# Editing a minibinder against an adaptin-like protein

The target is a clathrin/coatomer adaptor adaptin-like N-terminal domain-containing protein.

Target sequence (possibly a single domain): MQTDNVELKKLVYLYLMNYAKSQPDLAIMAVNTFVKDCEDTNPLIRALAVRTMGCIRVEKITEYLCEPLRKCMKDEDPYVRKTAAVCVAKLHDMNPKLVEEQGISWFG

Starting minibinder, 90 residues: NEELKRILRRLIRLVERRENPIEGFRDVGQLAGLADSGEVRFSDSQYRQLEALWDEYLPRHEAAMDRGDEELMNEIMIDYMKRFLAIAEQ

Folding the sequences together gives this model.
């Protein structure tokens, strides 16, 4: 059930990680997928989505990922929170201005 | 699981041939739909193998992505999909 979703989601996310940058329609699907999955009842799916967001190198959609990421930084599950912190670090390395301009105090 | 295997076989072929990304995008959408439907079930052994497979491949993919090695990223993805399919066929 939830394990089934995680394994199939891994296939989807791997494809997105490879092709979202060069395919605008796929980049839009990636945003919708991550926003939806960051609110999943299963913390493993939430963590997978967060980890994948940190790997996507598409600047034009990164600003749309900030709010889902902010939510995951405050997630009830400590593994999701830890994963989100790693993602913030990756985004900062990629686009420091975006992190600063969003006025995001990821850690308070 | 027959629908999953059919979709995955088609997707592997498309990616290996570097064919139209639109077709691959549709197959990925179908996989996402299957994930949401709950129709796909694996045995406990298959789940353990799939978990181990992801743990093996993700660090390799991340390293390739950090280097910007898009060809290696593609090769890793294809190999992951083939091994996923082999596990699904058990």
């Amino acid at each position: 059930m939830q394990t089934d979703n995680v394994e199939l989601k891994k296939l989807v996310y791997l494809y997105l990680m490879n092709y979202a940058k060069s395919q605008p329609d796929l980049a839009i699907m990636a945003v919708n997928t991550f926003v939806k999955d960051c609110e999943d009842t299963n913390p493993l799916i939430r963590a997978l989505a967060v980890r994948t967001m940190g790997c996507i190198r598409v600047e034009k959609i990164t600003e749309y990922l900030c709010e889902p990421l902010r939510k995951c930084m405050k997630d009830e599950d400590p593994y999701v929170r830890k994963t989100a912190a790693v993602c913030v670090a990756k985004l900062h390395d990629m686009n420091p201005k975006l992190v600063e301009e969003q006025g995001i105090s990821w850690f308070g | 699981n027959e629908e999953l295997k059919r979709i995955l076989r088609r997707l592997i072929r498309l990616v290996e041939r570097r064919e139209n990304p639109i077709e691959g995008f549709r197959d990925v959408g179908q996989l996402a739909g299957l994930a949401d439907s709950g129709e796909v079930r694996f045995s406990d052994s298959q789940y353990r193998q799939l978990e181990a497979l992801w743990d093996e491949y993700l660090p390799r993919h991340e390293a390739a992505m950090d280097r910007g090695d898009e060809e290696l990223m593609n090769e890793i993805m294809i190999d992951y999909m083939k091994r996923f399919l082999a596990i699904a066929e058990q």

All structures and outcomes here are computed predictions, not laboratory measurements.

1. The starting design is the first reference. Its Asp36, in helix 2, forms salt bridges with target Lys9 and Lys36. Is D36Y a gain, a loss or a wash? A predicted wash. The tyrosine lies against both lysines and hydrogen-bonds to target Lys9 and Asp37, which may repay the lost charge pairing.

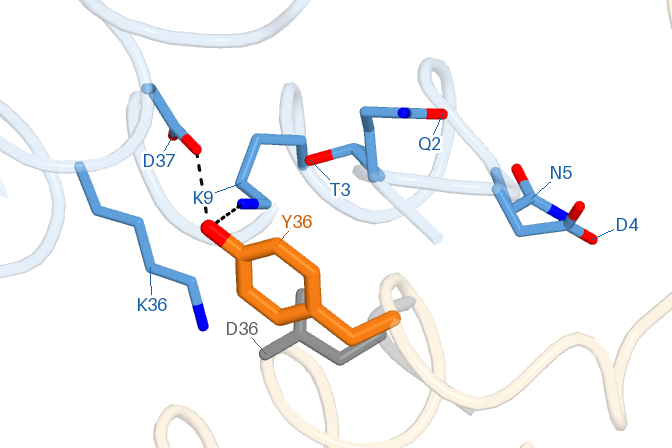
D36Y near target Lys9, Lys36 and Asp37, with the old side chain gray, the new one orange and target residues blue. Throughout, dashed lines are the polar contacts of just the one model drawn; the description keeps to bonds found in a majority of the models.

2. Binder Leu11, in helix 1, touches target Tyr15, and Met65, in helix 3, meets target Cys55 and Arg57. Is L11F with M65L an upgrade? No, more of a sidegrade in the prediction. Both replacements keep those partners, suggesting that these sites accept more than one hydrophobic shape.

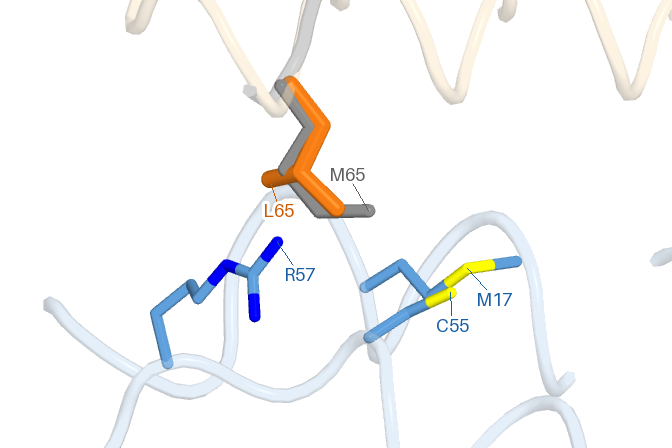
M65L beside target Met17, Cys55 and Arg57.

3. Binder Ala32, in helix 2, grazes target Val12 and Met29, while Met77, in helix 4, spans target Leu14, Tyr15, Asn18 and Tyr19. Does A32Q with M77P favour or disfavour binding? It is predicted to do neither. Gln32 hydrogen-bonds to target Lys9, but Pro77 loses both tyrosines. Proline also tends to strain helices, so a gain and a cost may cancel.

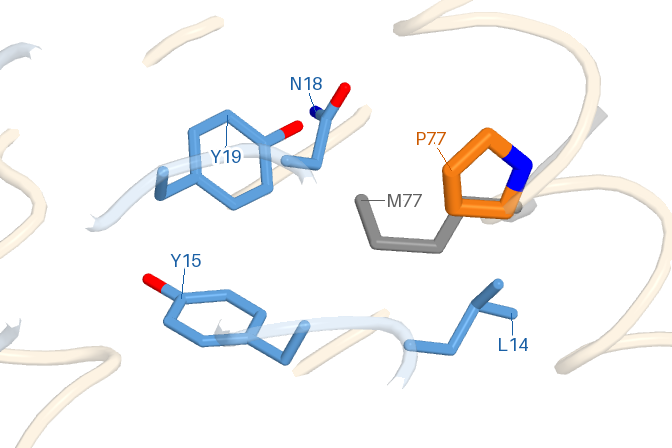
M77P with target Leu14, Tyr15, Asn18 and Tyr19.

4. A turn beyond the lightly engaged Ala32, binder Ala35 rests on target Leu8 and Lys9. Is A32Y with A35I harmful or helpful? Neither, as modelled. Tyr32 reaches target Lys9 and Thr33 and hydrogen-bonds to target Asp37, while Ile35 keeps the alanine's partners. Binder Asp36 loses its salt bridge to Lys9, perhaps offsetting the additions.

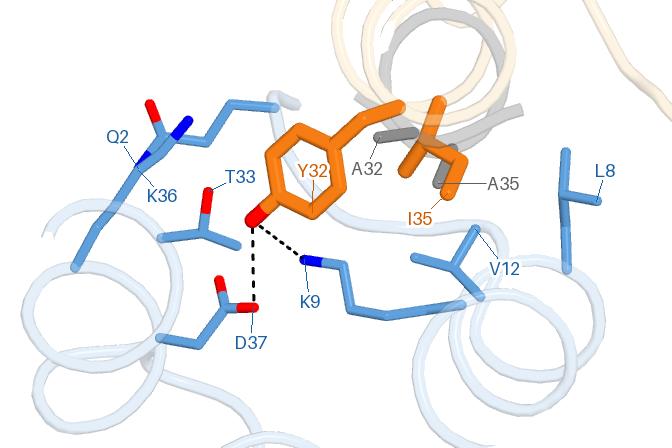
A32Y and A35I near target Leu8, Lys9, Thr33 and Asp37.

5. Binder Tyr47, in helix 3, touches target Thr3, Asp4 and Glu7, hydrogen-bonding to Asp4. Binder Met81, in helix 4, skims target Leu11 and Tyr15. Might the variant with Y47R and M81Y bind more poorly? No; it is expected to bind better, and becomes the reference. Arg47 forms a salt bridge with target Asp4, and Tyr81 sits against target Leu11 and hydrogen-bonds to its backbone. A positive charge plausibly suits this acidic patch, and tyrosine offers both a ring and a hydroxyl, but neither edit can be credited alone.

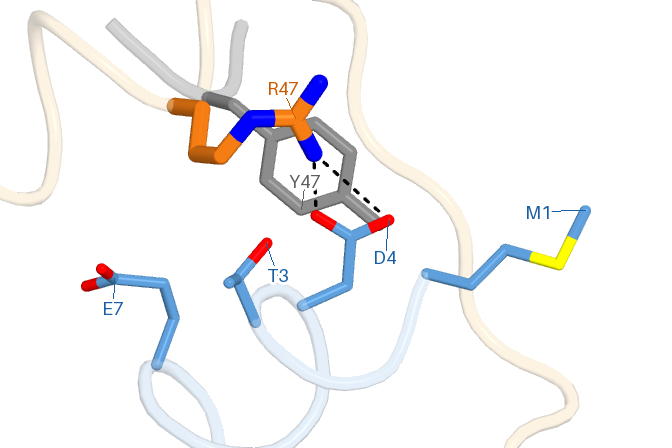
Y47R with target Thr3, Asp4 and Glu7.

6. Phe42, in a binder loop, contacts target Asp4 and Leu8, and its backbone hydrogen-bonds to Asp4. A quick check on F42M: gain, loss or wash? The prediction is a wash. Met42 keeps the backbone bond and gives up the packing, so the ring seems to contribute little.

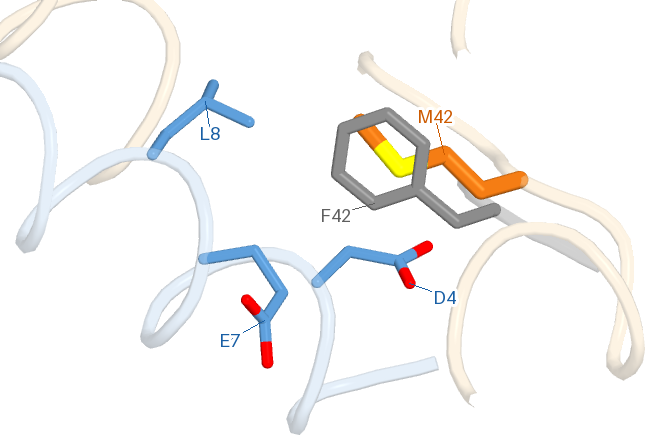
F42M beside target Asp4, Glu7 and Leu8.

7. In binder helix 4, Asn74 hydrogen-bonds to target Asn18 and Tyr19, and Met77 covers those two plus target Leu14 and Tyr15. Is N74Y with M77L an upgrade? No, a computed sidegrade. Tyr74 trades the hydrogen bonds for packing against Tyr19, which Leu77 no longer reaches. Fresh contacts elsewhere, including binder Trp54 on target Leu14, may help even things out.

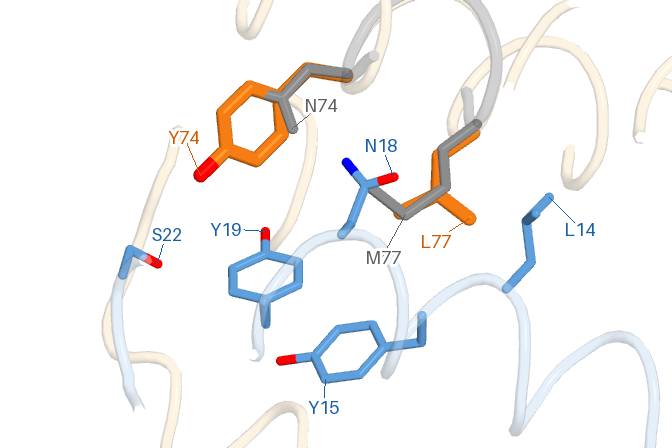
N74Y and M77L with target Leu14, Tyr15, Asn18 and Tyr19.

8. Binder Phe42 still lies against target Asp4 and Leu8. Does F42I favour or disfavour binding? Neither, by the prediction. Ile42 touches target Asp4 and Glu7 without the backbone hydrogen bond, so even that bond appears dispensable.

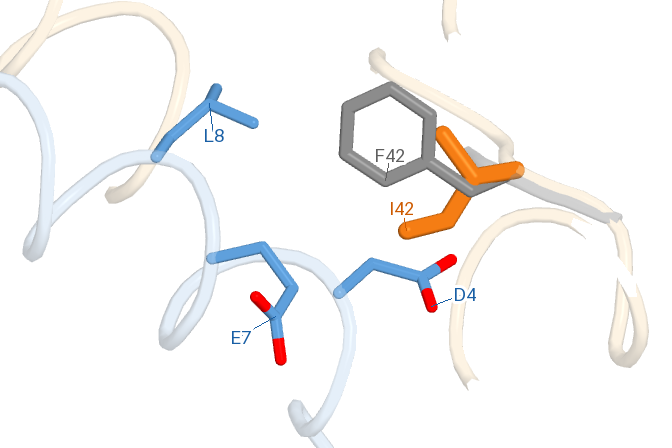
F42I near target Asp4, Glu7 and Leu8.

9. Binder Val15, in helix 1, touches target Tyr15, and Val28, in helix 2, sits among target Val12, Tyr15 and Met29. Is V15M with V28I harmful or helpful? Apparently neither, as computed. Both larger residues keep the same partners, while binder Leu11 loses target Tyr15. The added bulk may simply redistribute the packing.

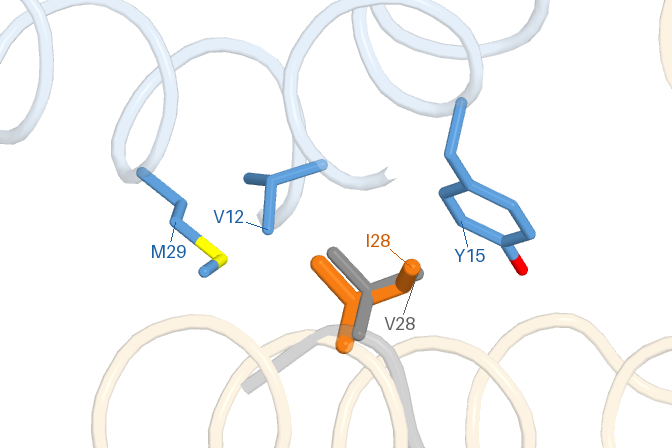
V28I among target Val12, Tyr15 and Met29.

10. In binder helix 2, Gly24 hardly reaches target Tyr15, and Ala35 contacts target Asn5, Leu8 and Lys9. Might G24D with A35I weaken binding? No; predicted binding is similar. Asp24 leans on Tyr15 and the Ile35 backbone hydrogen-bonds to Asn5. As in the earlier trial with A35I, binder Asp36 loses its salt bridge to Lys9, one of several losses that may balance the gains.

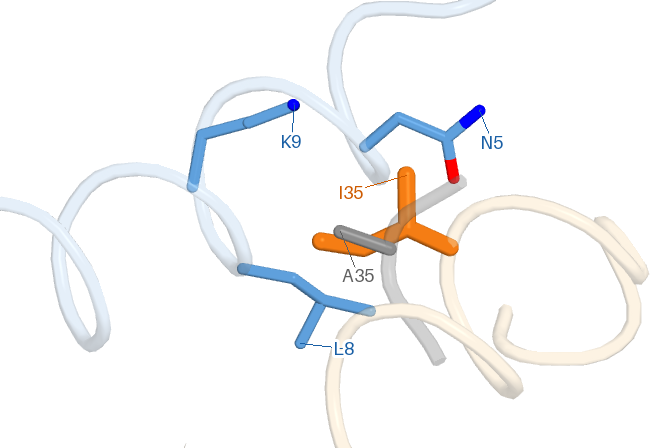
A35I beside target Asn5, Leu8 and Lys9.

11. Binder Val28 nestles against target Val12, Tyr15 and Met29. Is V28I alone a gain, a loss or a wash? It is modelled as a wash. Ile28 has the same neighbours, suggesting that this hydrophobic patch has room for an extra carbon but does not reward it.

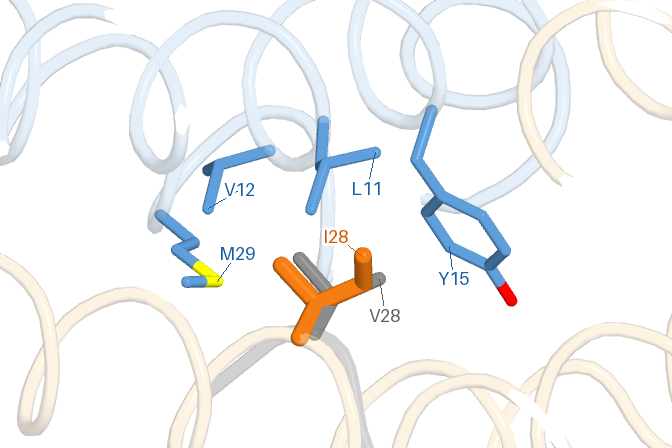
V28I with target Leu11, Val12, Tyr15 and Met29.

12. Binder Leu58, in helix 3, lies along target Arg51. Binder Met73, in helix 4, touches target Asn18 and hydrogen-bonds to it through the backbone. Is L58Q with M73T an upgrade? No, a predicted sidegrade. Gln58 only brushes Arg51, and Thr73 keeps just the backbone bond. The lost packing may be minor, or offset by shifted contacts at binder Phe25.

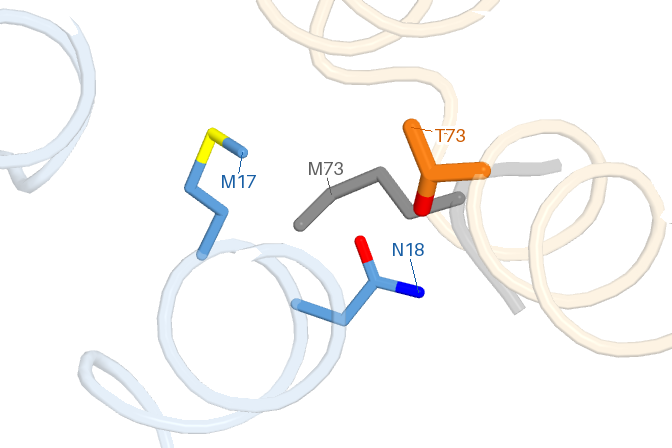
M73T near target Met17 and Asn18.

13. In binder helix 2, Gln30 has no lasting contact with the target, and Ala32 grazes target Val12 and Met29. Does Q30V with A32N favour or disfavour binding? It favours predicted binding, and both edits enter the reference. Asn32 hydrogen-bonds to target Lys9, while Val30 remains uninvolved. A short amide may suit that lysine, but Gln32 also bonded to it, alongside M77P, without a net gain. An indirect effect of Val30 cannot be excluded.

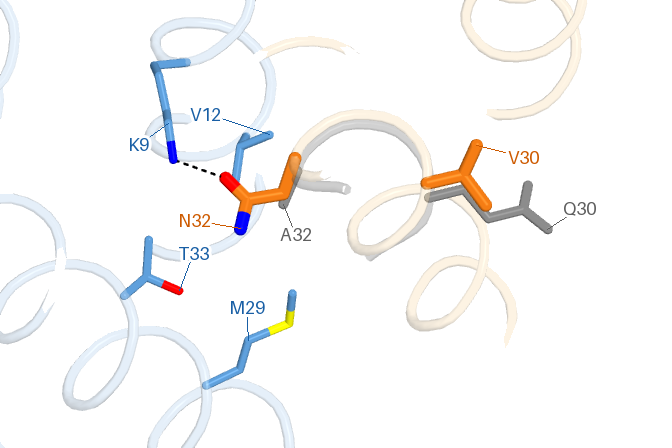
Q30V and A32N with target Lys9, Val12, Met29 and Thr33.

14. Binder Phe25, in helix 2, rests on target Leu26 and Met29. Is F25S harmful or helpful? Helpful, according to the prediction, and it joins the reference. Ser25 scarcely reaches either residue and nothing new forms elsewhere, so the contacts do not explain the result. Possibly the bulky ring hinders the helix from settling against the target.

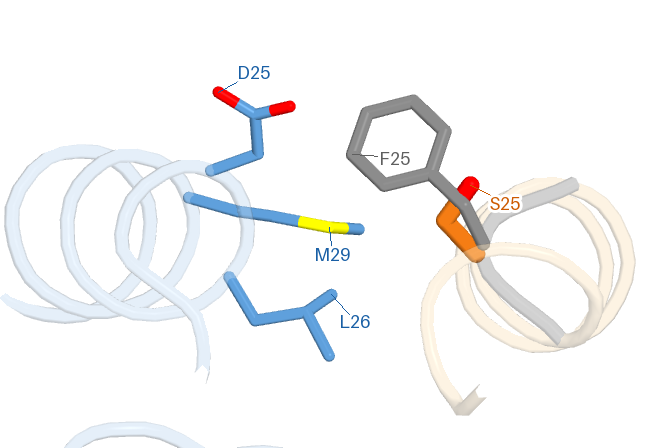
F25S beside target Asp25, Leu26 and Met29.

15. Binder Pro21, in helix 2, contacts target Tyr19 and Gln23, and its backbone hydrogen-bonds to target Tyr15. Might P21L bind more poorly? Yes, poorer binding is expected, and the edit is dropped. Leu21 merely skims Tyr15 and Gln23, and binder Ile22 loses target Asp25 and Leu26. Proline's rigid ring probably positions this end of the helix.

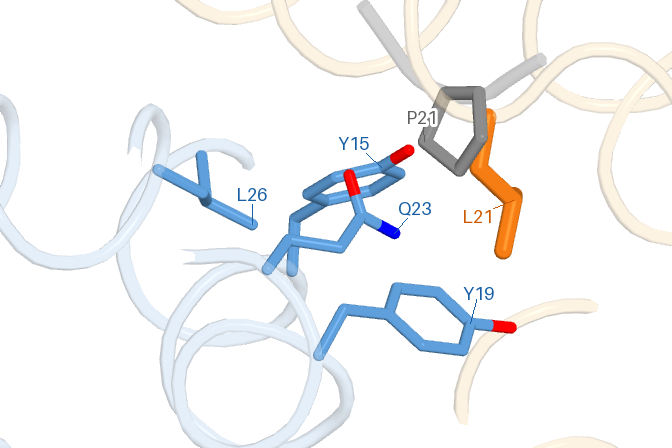
P21L with target Tyr15, Tyr19, Gln23 and Leu26.

16. Binder Asn32 hydrogen-bonds to target Lys9, and Asp66, in helix 3, forms a salt bridge with target Arg57. N32D with D66Q: gain, loss or wash? A computed wash. Asp32 pairs with target Lys9 and Lys36 but sits near the like charge of target Asp37, and Gln66 all but leaves Arg57. The electrostatic gains and costs may cancel.

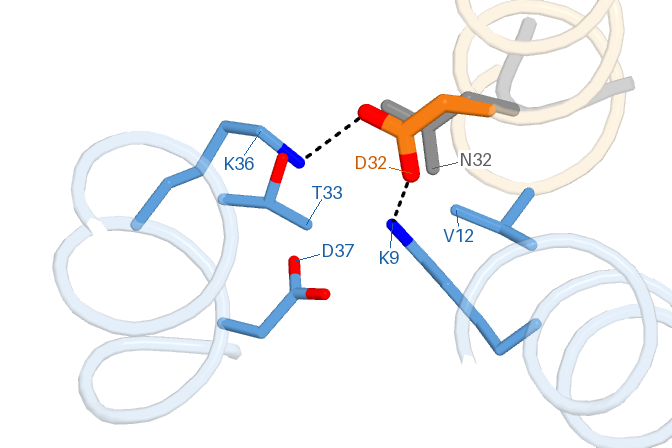
N32D near target Lys9, Lys36 and Asp37.

17. Back in the binder loop, Phe42 touches target Asp4 and Leu8. Is F42L an upgrade? No, it is modelled as a sidegrade. Leu42 keeps the backbone bond to Asp4 and exchanges Leu8 for target Glu7. With methionine and isoleucine also tolerated, the exact hydrophobic shape seems unimportant here.

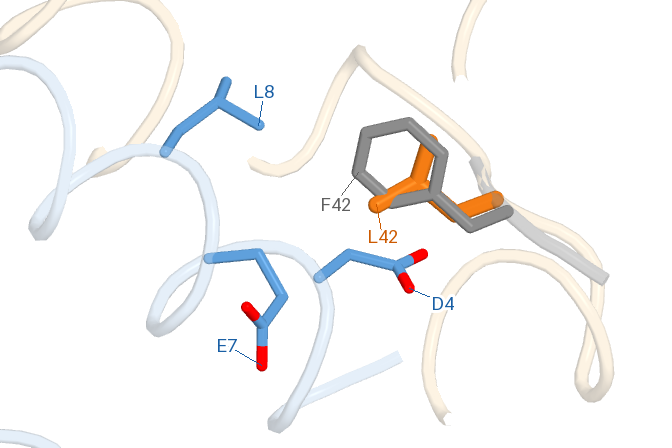
F42L with target Asp4, Glu7 and Leu8.

18. Binder Leu34, in helix 2, brushes target Leu8, and Glu51, in helix 3, just reaches target Glu7 and Lys10. Does L34V with E51D favour or disfavour binding? It is expected to do neither. Val34 settles on Leu8, and Asp51 forms a salt bridge with Lys10 but lies close to Glu7, so repulsion may offset the attraction.

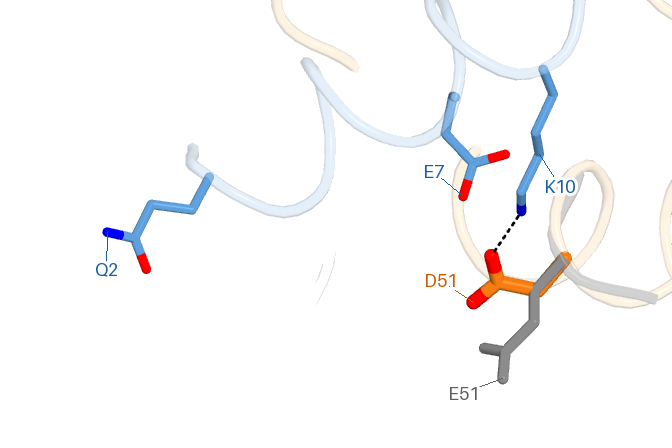
E51D beside target Glu7 and Lys10.

19. Binder His61, in helix 3, contacts target Leu14, Met17 and Asn18, hydrogen-bonding to the last. Is H61Y harmful or helpful? Neither, the prediction suggests. Tyr61 keeps these contacts and adds a bond to the Asn18 backbone. Losses nearby, including the salt bridge from binder Asp55 to target Arg51, may absorb any benefit.

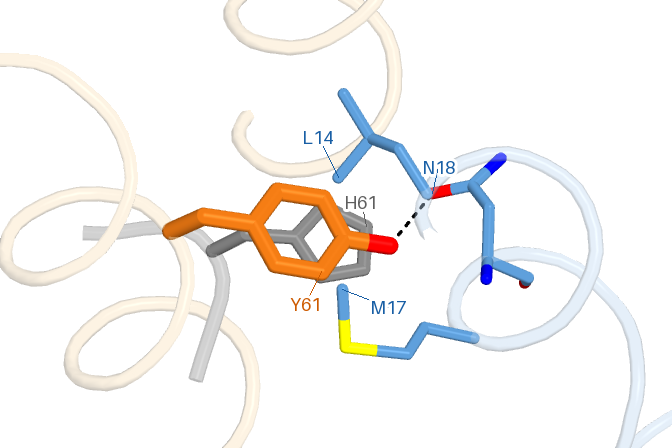
H61Y with target Leu14, Met17 and Asn18.

The best design overall is the reference from trial 14, carrying F25S, Q30V, A32N, Y47R and M81Y. It is predicted to be far better than the start, and its interface is modelled with confidence.

Final sequence: NEELKRILRRLIRLVERRENPIEGSRDVGVLNGLADSGEVRFSDSQRRQLEALWDEYLPRHEAAMDRGDEELMNEIMIDYYKRFLAIAEQ

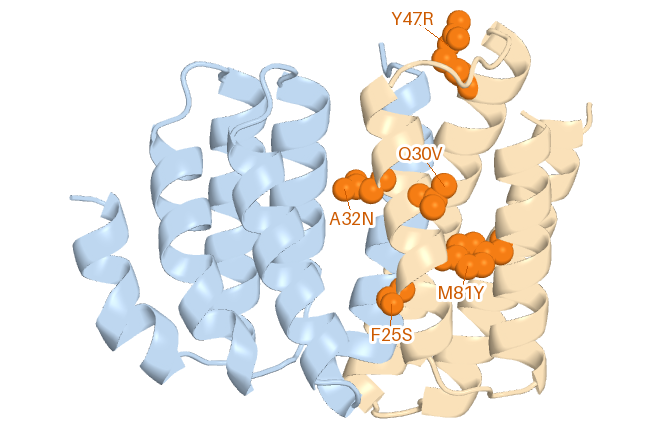
The final complex, with the target pale blue, the binder pale orange and side chains that differ from the start as orange spheres.

The predictions favour a binder that covers the target's hydrophobic stripe of Leu8, Leu11, Val12, Leu14 and Tyr15. Binder Val28, Leu31, Ala35, Met77, Tyr80 and Phe84 supply much of that cover, helped by the leucines of helix 1. Binder positions 28 and 42 accept other hydrophobic residues, but extra bulk at 28 or 35 brings no evident benefit.

Around this stripe, the favoured design matches the target's polar groups: Arg47 with target Asp4, Tyr81 with the backbone of target Leu11, and Asn32 with target Lys9, though each arrives in a paired edit. Histidine or tyrosine at binder position 61 serves target Asn18, and binder Asp55, Glu62 and Asp66 face the basic patch of target Arg51, Arg57 and Lys90.

At the start of binder helix 2, the predictions favour rigid proline over leucine at 21 and small serine over phenylalanine at 25. They show no net reward for acidic residues placed beside target Glu7 or Asp37, and they argue against judging an edit only by the contacts it adds.